Engineer: The target is the MORN repeat protein from Plasmodium falciparum.

Target sequence: MCVNSYGCLYLFLKKQGNFENGKKKGIGFQRYQNGDFYYGEWENNKKNGKGIYYFYSTKEYYCGEWNKGNFNNGSWVISEDVKYVGTYFKNKPKFKGNFLFSNNMKINVFFHQFVNLSNMNEEEIQLIWKNV

Starting binder: MSKKIKVTVTYDDKTVVVESVSDEEYELIARKGDKVLIKKREPFKNITNRQAIRIAILEMYKLL

Predicted complex (target, then binder):
């Protein structure tokens, strides 16, 4: 399926897309009010399996494996020039991964994500950028 | 209700920090050793973790 034919797939899914008729299962399409969309596998009305989630406002996307509604591992395409490949927890990058840049640089990284338990409205993210 | 986010990217002697200083703006500071290369505040309503990481990584990439 190419980008130019995406509208045809959207119209087909929209005609089938009365999501009031029970739990989603199998391959499907969901557009959200903010313009984001998901295309991929579903189970029990949750994203589950291979799929793509597109962030409309920034043109970023997640492409990879979903588990019970959460992105688990795969690619975060940040821009034409920058991509991250790794694992995620609660839809956020965590632990080891790689940034890939359009100049053919590949950087190993480690994400440390912290929530301040004394102030649950604060999050700190440390990214240690290791070459090799 | 706002969530405070601080992202720190460290490589060699360089550091980029992106911090949500309010619901309406973030602050970016890039350093090489003790030398401040960039310090600025930008309007950005309710910045998310993904967006803050993106900003920090793109800035670090410019320094390489």

Analyst: All structures and shifts in binding here are computed, not measured.

Engineer: The first step pairs V7I and Y11F in the binder's first strand. Val7 rests against target Ile125, while Tyr11 touches target Trp129 and hydrogen-bonds to Asn131. How does binding shift, if at all?

Analyst: It hardly shifts in the prediction, so the starting binder remains the working design. Both new residues keep the packing, though phenylalanine lacks the hydroxyl for the hydrogen bond.

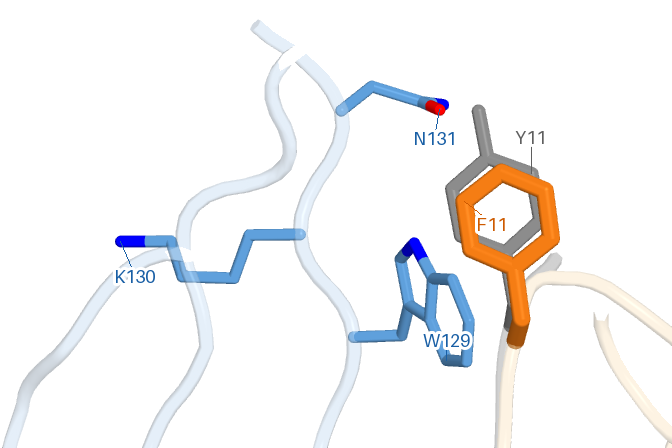
Y11F, with the old side chain gray, the new one orange, and target Trp129, Lys130 and Asn131 blue. Each close-up shows one of several predicted models, with close polar atoms joined by dashes; some don't hold up in repeat predictions, and the text doesn't count them.

Engineer: Binder Thr10 makes backbone hydrogen bonds with target Leu127 and Trp129. Does T10I leave binding unchanged?

Analyst: Yes, predicted binding is about the same, and the change is set aside. Ile10 keeps only the Trp129 pairing. Isoleucine, like threonine, is beta-branched and suits a strand, which may explain the tolerance.

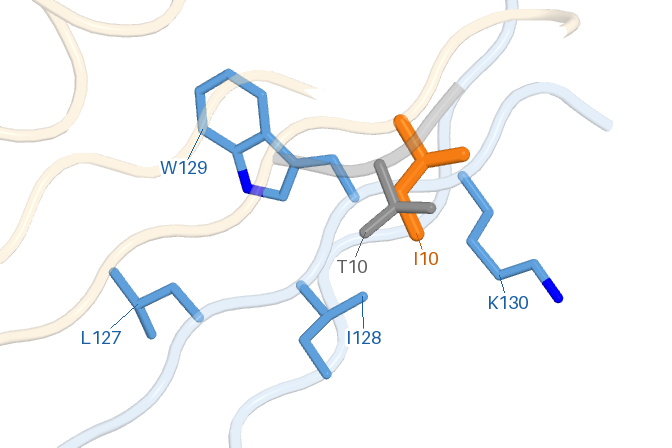
T10I beside target Leu127, Ile128 and Trp129.

Engineer: The binder's terminal Leu64 lies against target Met105 and Trp129. What's the verdict on L64I?

Analyst: Neutral for modelled binding, so leucine stays. Ile64 touches the same residues, suggesting either hydrophobic shape serves.

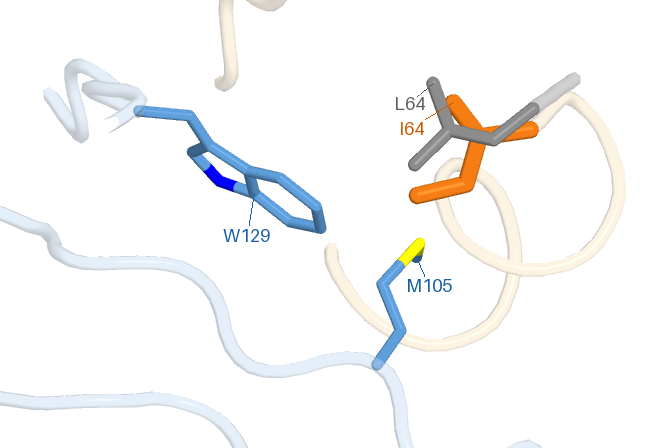
L64I near target Met105 and Trp129.

Engineer: In the binder's helix, Asn49 touches target Lys92 and Ile125 and hydrogen-bonds to Glu123. Does N49D reduce the hold?

Analyst: No, the computed hold is essentially unaffected, and the working design stands. Asp49 forms a salt bridge with target Lys92 but puts a negative charge near Glu123 in place of the hydrogen bond. Those effects may cancel.

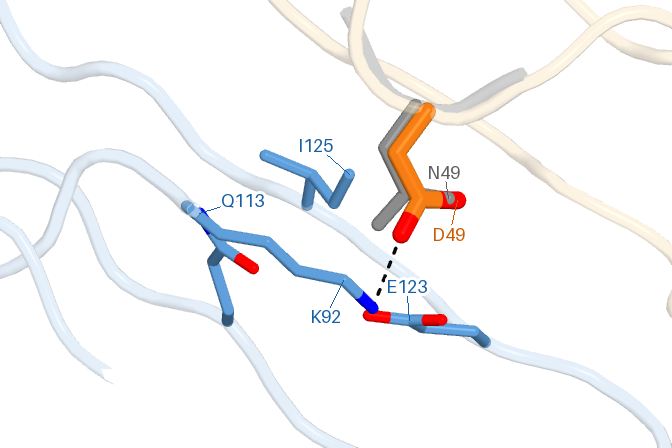
N49D among target Lys92, Glu123 and Ile125.

Engineer: Ile57, on the same helix, nestles against target Phe99, Leu127 and Trp129. If we swap in I57L, does the binder hold on any differently?

Analyst: Yes, it's predicted to hold less well, so the change is dropped. Leu57 misses target Trp129, and binder Tyr11 loses its packing against target Asn131. Moving the side chain's branch point probably spoils the fit.

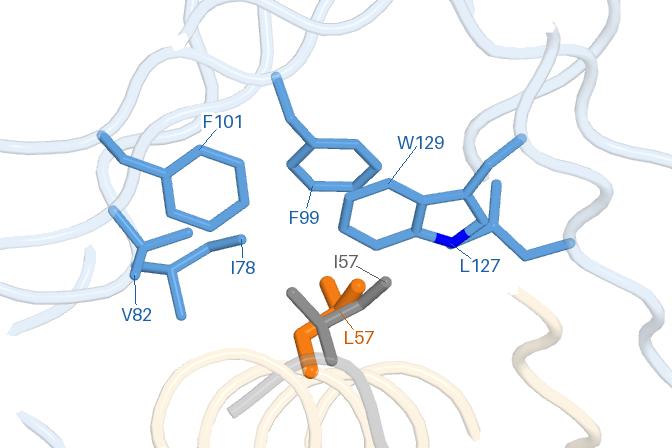
I57L with target Phe99, Leu127 and Trp129.

Engineer: Binder Thr8 pairs its backbone with target Ile125 and Leu127, while binder Gln51, in the helix, has no consistent contact. How does binding shift with T8K plus Q51S?

Analyst: No real shift is predicted, and neither is kept. Lys8 preserves the pairing and Ser51 only grazes target Thr58. Binder Lys3 and Lys6 add contacts with target Asn121 and Glu124, to no evident benefit. Position 8 seems to work mainly through its backbone.

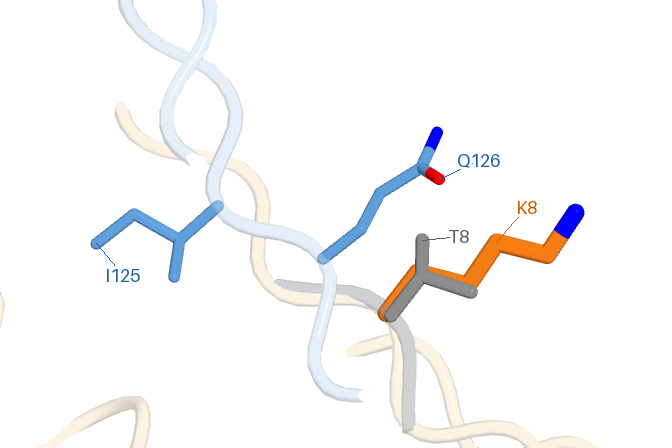
T8K alongside target Ile125 and Gln126.

Engineer: Lys4, early in the binder's strand, makes backbone bonds to target Asn121 and Glu123 and leans on Glu122. Does K4R leave binding unchanged?

Analyst: Yes, about unchanged in the prediction, so lysine stays. Arg4 keeps those contacts, as seems reasonable for another long, positive side chain.

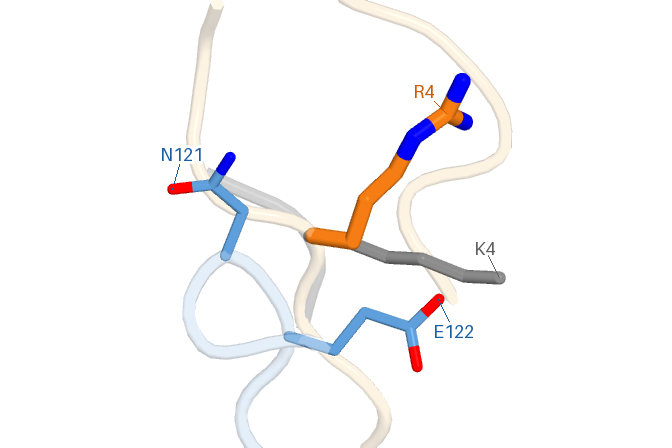
K4R next to target Asn121 and Glu122.

Engineer: What's the verdict on Y11F alone, at the binder tyrosine that meets target Trp129 and Asn131?

Analyst: Neutral for predicted binding, and it isn't adopted. Phe11 touches both without the hydrogen bond, so the hydroxyl appears dispensable.

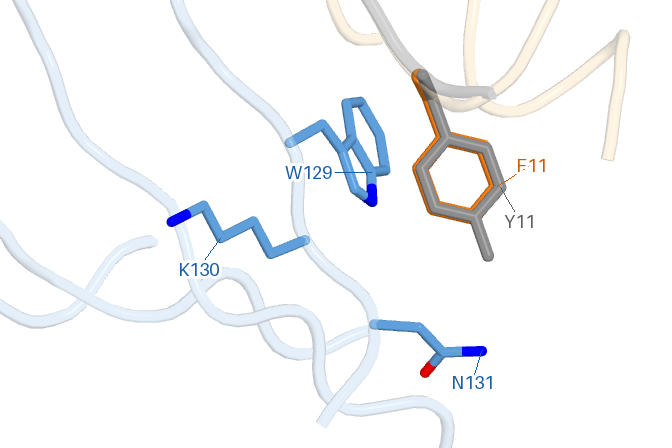
Y11F by target Trp129, Lys130 and Asn131.

Engineer: Arg50 in the binder's helix lies against target Phe55 and Trp76 and forms a salt bridge with Glu60. Does R50M reduce the hold?

Analyst: Yes, the expected hold is reduced, so arginine stays. No reliable bound arrangement emerges, leaving the new contacts unknown. Methionine cannot form that salt bridge, which is a plausible cause.

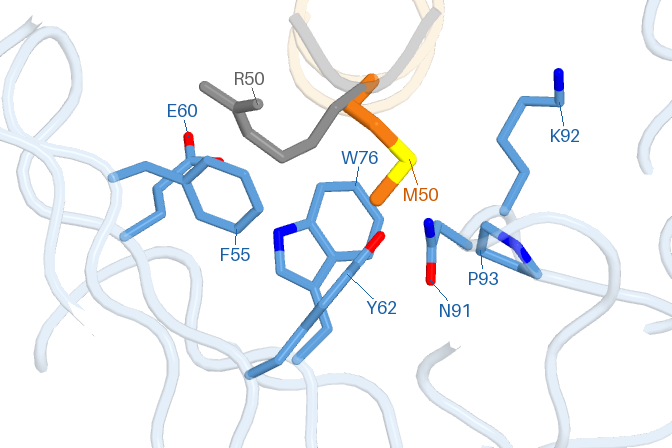
R50M with target Phe55, Glu60 and Trp76.

Engineer: Further along, binder Ile53 touches target Trp76, Phe111 and Ile125. Binder Arg54 touches target Glu60 and Ile78, hydrogen-bonding to the latter's backbone. If we swap in I53L and R54P, is the hold any different?

Analyst: Yes, the modelled hold weakens, and both are discarded. Leu53 loses target Ile125, and Pro54 retains only packing against Ile78, although binder Gln51 now reaches target Thr58. Proline also tends to disrupt helices, but either change could be responsible.

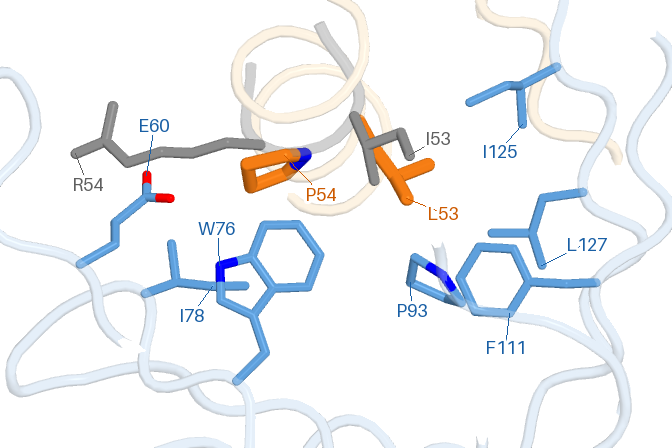
I53L and R54P among target Glu60, Trp76, Ile78, Phe111 and Ile125.

Engineer: How does binding shift with R54E alone, replacing that arginine beside target Glu60 and Ile78?

Analyst: It shifts downward in the prediction, so Arg54 remains. The binder's placement is too uncertain to describe contacts. Glutamate may be repelled by target Glu60, and it cannot donate arginine's hydrogen bond.

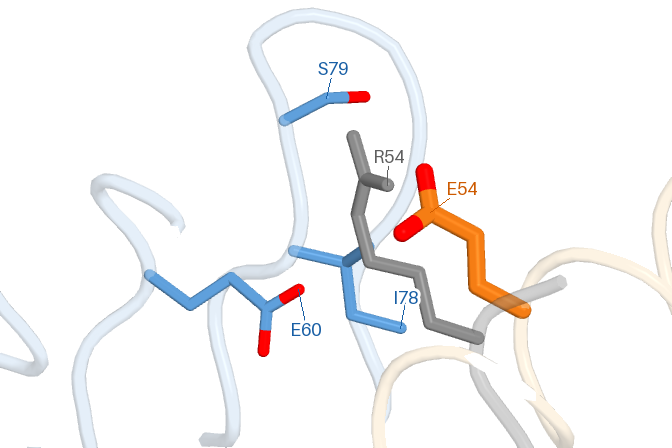
R54E near target Glu60, Ile78 and Ser79.

Engineer: Late in the binder's helix, Tyr61 rests on target Phe101 and Asn103. Does Y61R leave binding unchanged?

Analyst: No, predicted binding goes up, and Y61R enters the working design. Arg61 still touches target Phe101 and gains a salt bridge with Asp81, so it likely helps by adding charge pairing while its long stem packs. Binder Ile57 also picks up target Ile78, and binder Leu64 reaches Phe101.

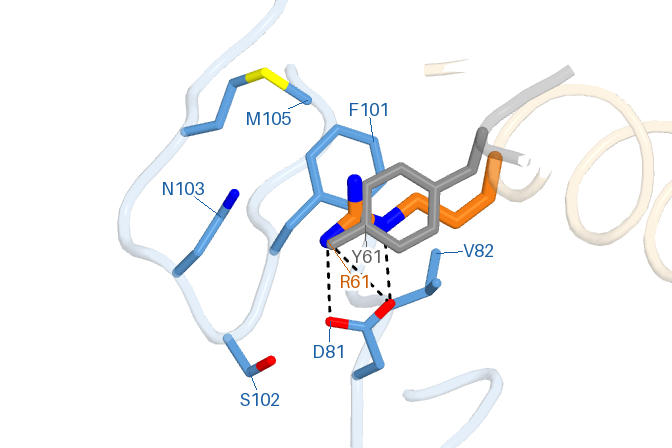
Y61R with target Asp81, Phe101 and Asn103.

Engineer: Binder Ile57 now touches target Ile78, Phe99, Leu127 and Trp129. What's the verdict on I57V?

Analyst: Favourable: computed binding improves, and the change is carried forward. Val57 touches only target Phe99 and Trp129, and binder Leu64 loses Trp129, so contacts alone don't explain the gain. Given leucine's result, the site may prefer a compact, beta-branched residue that still meets Trp129.

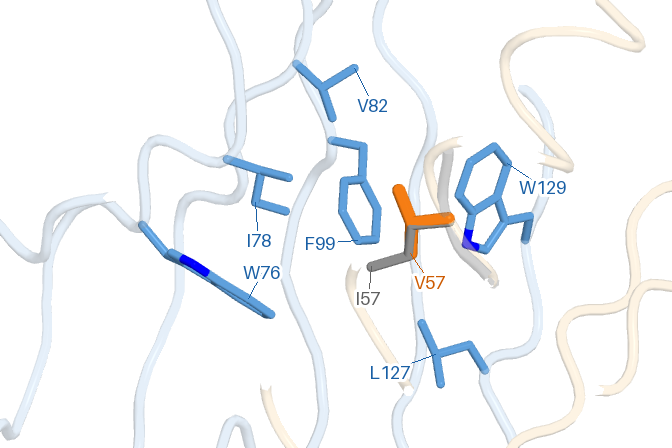
I57V amid target Ile78, Phe99, Leu127 and Trp129.

Engineer: Lys3, in a binder loop, forms a salt bridge with target Glu123 but sits near the like-charged Lys92. Binder Ile53 touches target Trp76, Phe111 and Ile125. Do K3E and I53M together reduce the hold?

Analyst: Yes, the predicted hold is reduced, and neither is kept. Glu3 now faces target Glu123 with a matching charge, while Met53 keeps the old contacts and adds target Pro93. Repulsion is a reasonable suspect, but methionine's effect isn't separated out.

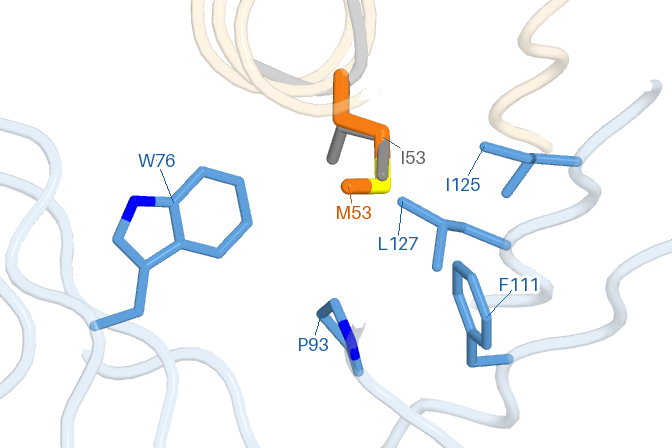
I53M against target Trp76, Pro93, Phe111 and Ile125.

Engineer: Ile5 in the binder's strand just brushes target Glu123, and Leu58 in its helix covers target Ile78 and Val82. If we swap in I5T and L58R, does it hold on any differently?

Analyst: Yes, it's predicted to hold far less well, so both are dropped. Thr5 still brushes Glu123, but Arg58 finds no lasting partner. Among other rearrangements, binder Tyr11 loses its hydrogen bond to target Asn131. Uncovering the hydrophobic patch may be costly, though threonine could also unsettle the binder's fold.

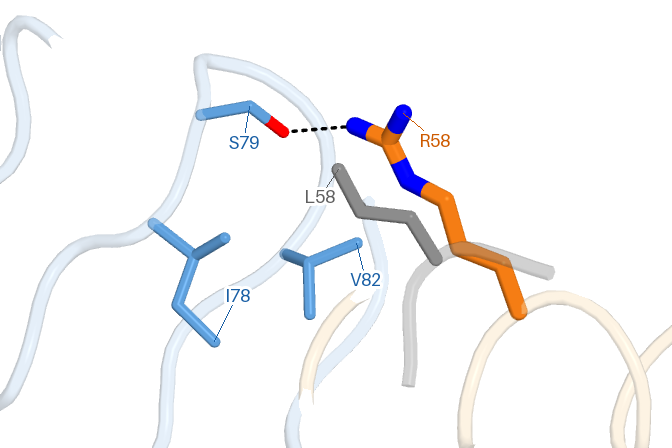
L58R beside target Ile78, Ser79 and Val82.

Engineer: Binder Thr10 pairs with the backbone of target Leu127 and Trp129, while binder Asn49 bonds to target Glu123 and touches Ile125. How does binding shift with T10I plus N49S?

Analyst: It shifts upward in the prediction, and both join the working design. Ile10 keeps the pairing and adds packing against target Gln126. Ser49 keeps the Glu123 hydrogen bond but gives up Ile125. The added packing may help, yet T10I alone is neutral in the starting binder, so neither change can take sole credit.

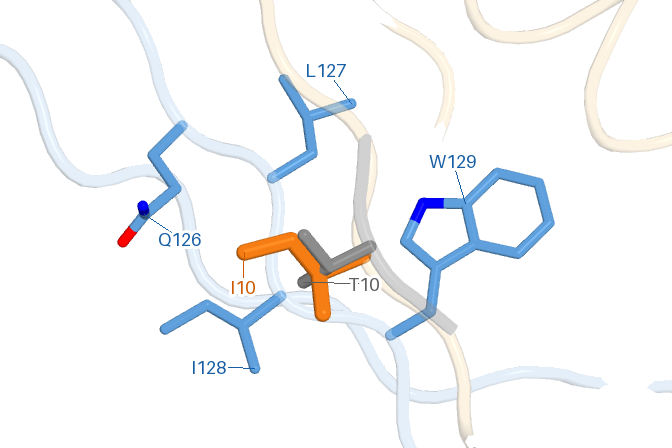
T10I alongside target Gln126, Leu127 and Trp129.

Engineer: Which design comes out best overall?

Analyst: The one carrying T10I, N49S, I57V and Y61R. It's predicted to bind far better than the start, with a confidently modelled interface.

Its sequence: MSKKIKVTVIYDDKTVVVESVSDEEYELIARKGDKVLIKKREPFKNITSRQAIRIAVLEMRKLL

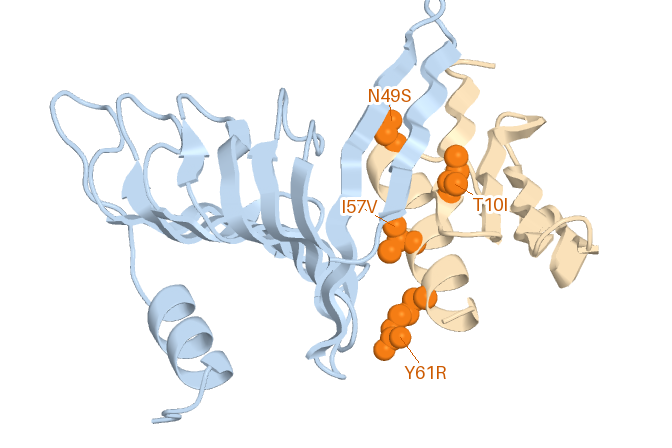
The final complex, with the target pale blue, the binder pale orange and the changed side chains as orange spheres.

Engineer: What does this target want from a binder?

Analyst: The predictions favor a strand whose backbone, at binder positions 4, 6, 8 and 10, pairs with the target from Asn121 to Trp129. Several side chains there tolerate substitution, and either tyrosine or phenylalanine serves at 11.

On the binder's helix, they favor arginines at 50 and 54 by target Glu60, and at 61 by target Asp81. Between these, they favor hydrophobic residues: isoleucine at 53 against target Trp76 and Phe111, valine at 57 against Phe99 and Trp129, and leucine at 58 over Ile78 and Val82. A small polar residue fits at 49.

They argue against methionine at binder position 50, glutamate at 54 and leucine at 57. Proline at 54, glutamate at 3 and arginine at 58 also look risky, though each appears only alongside another change.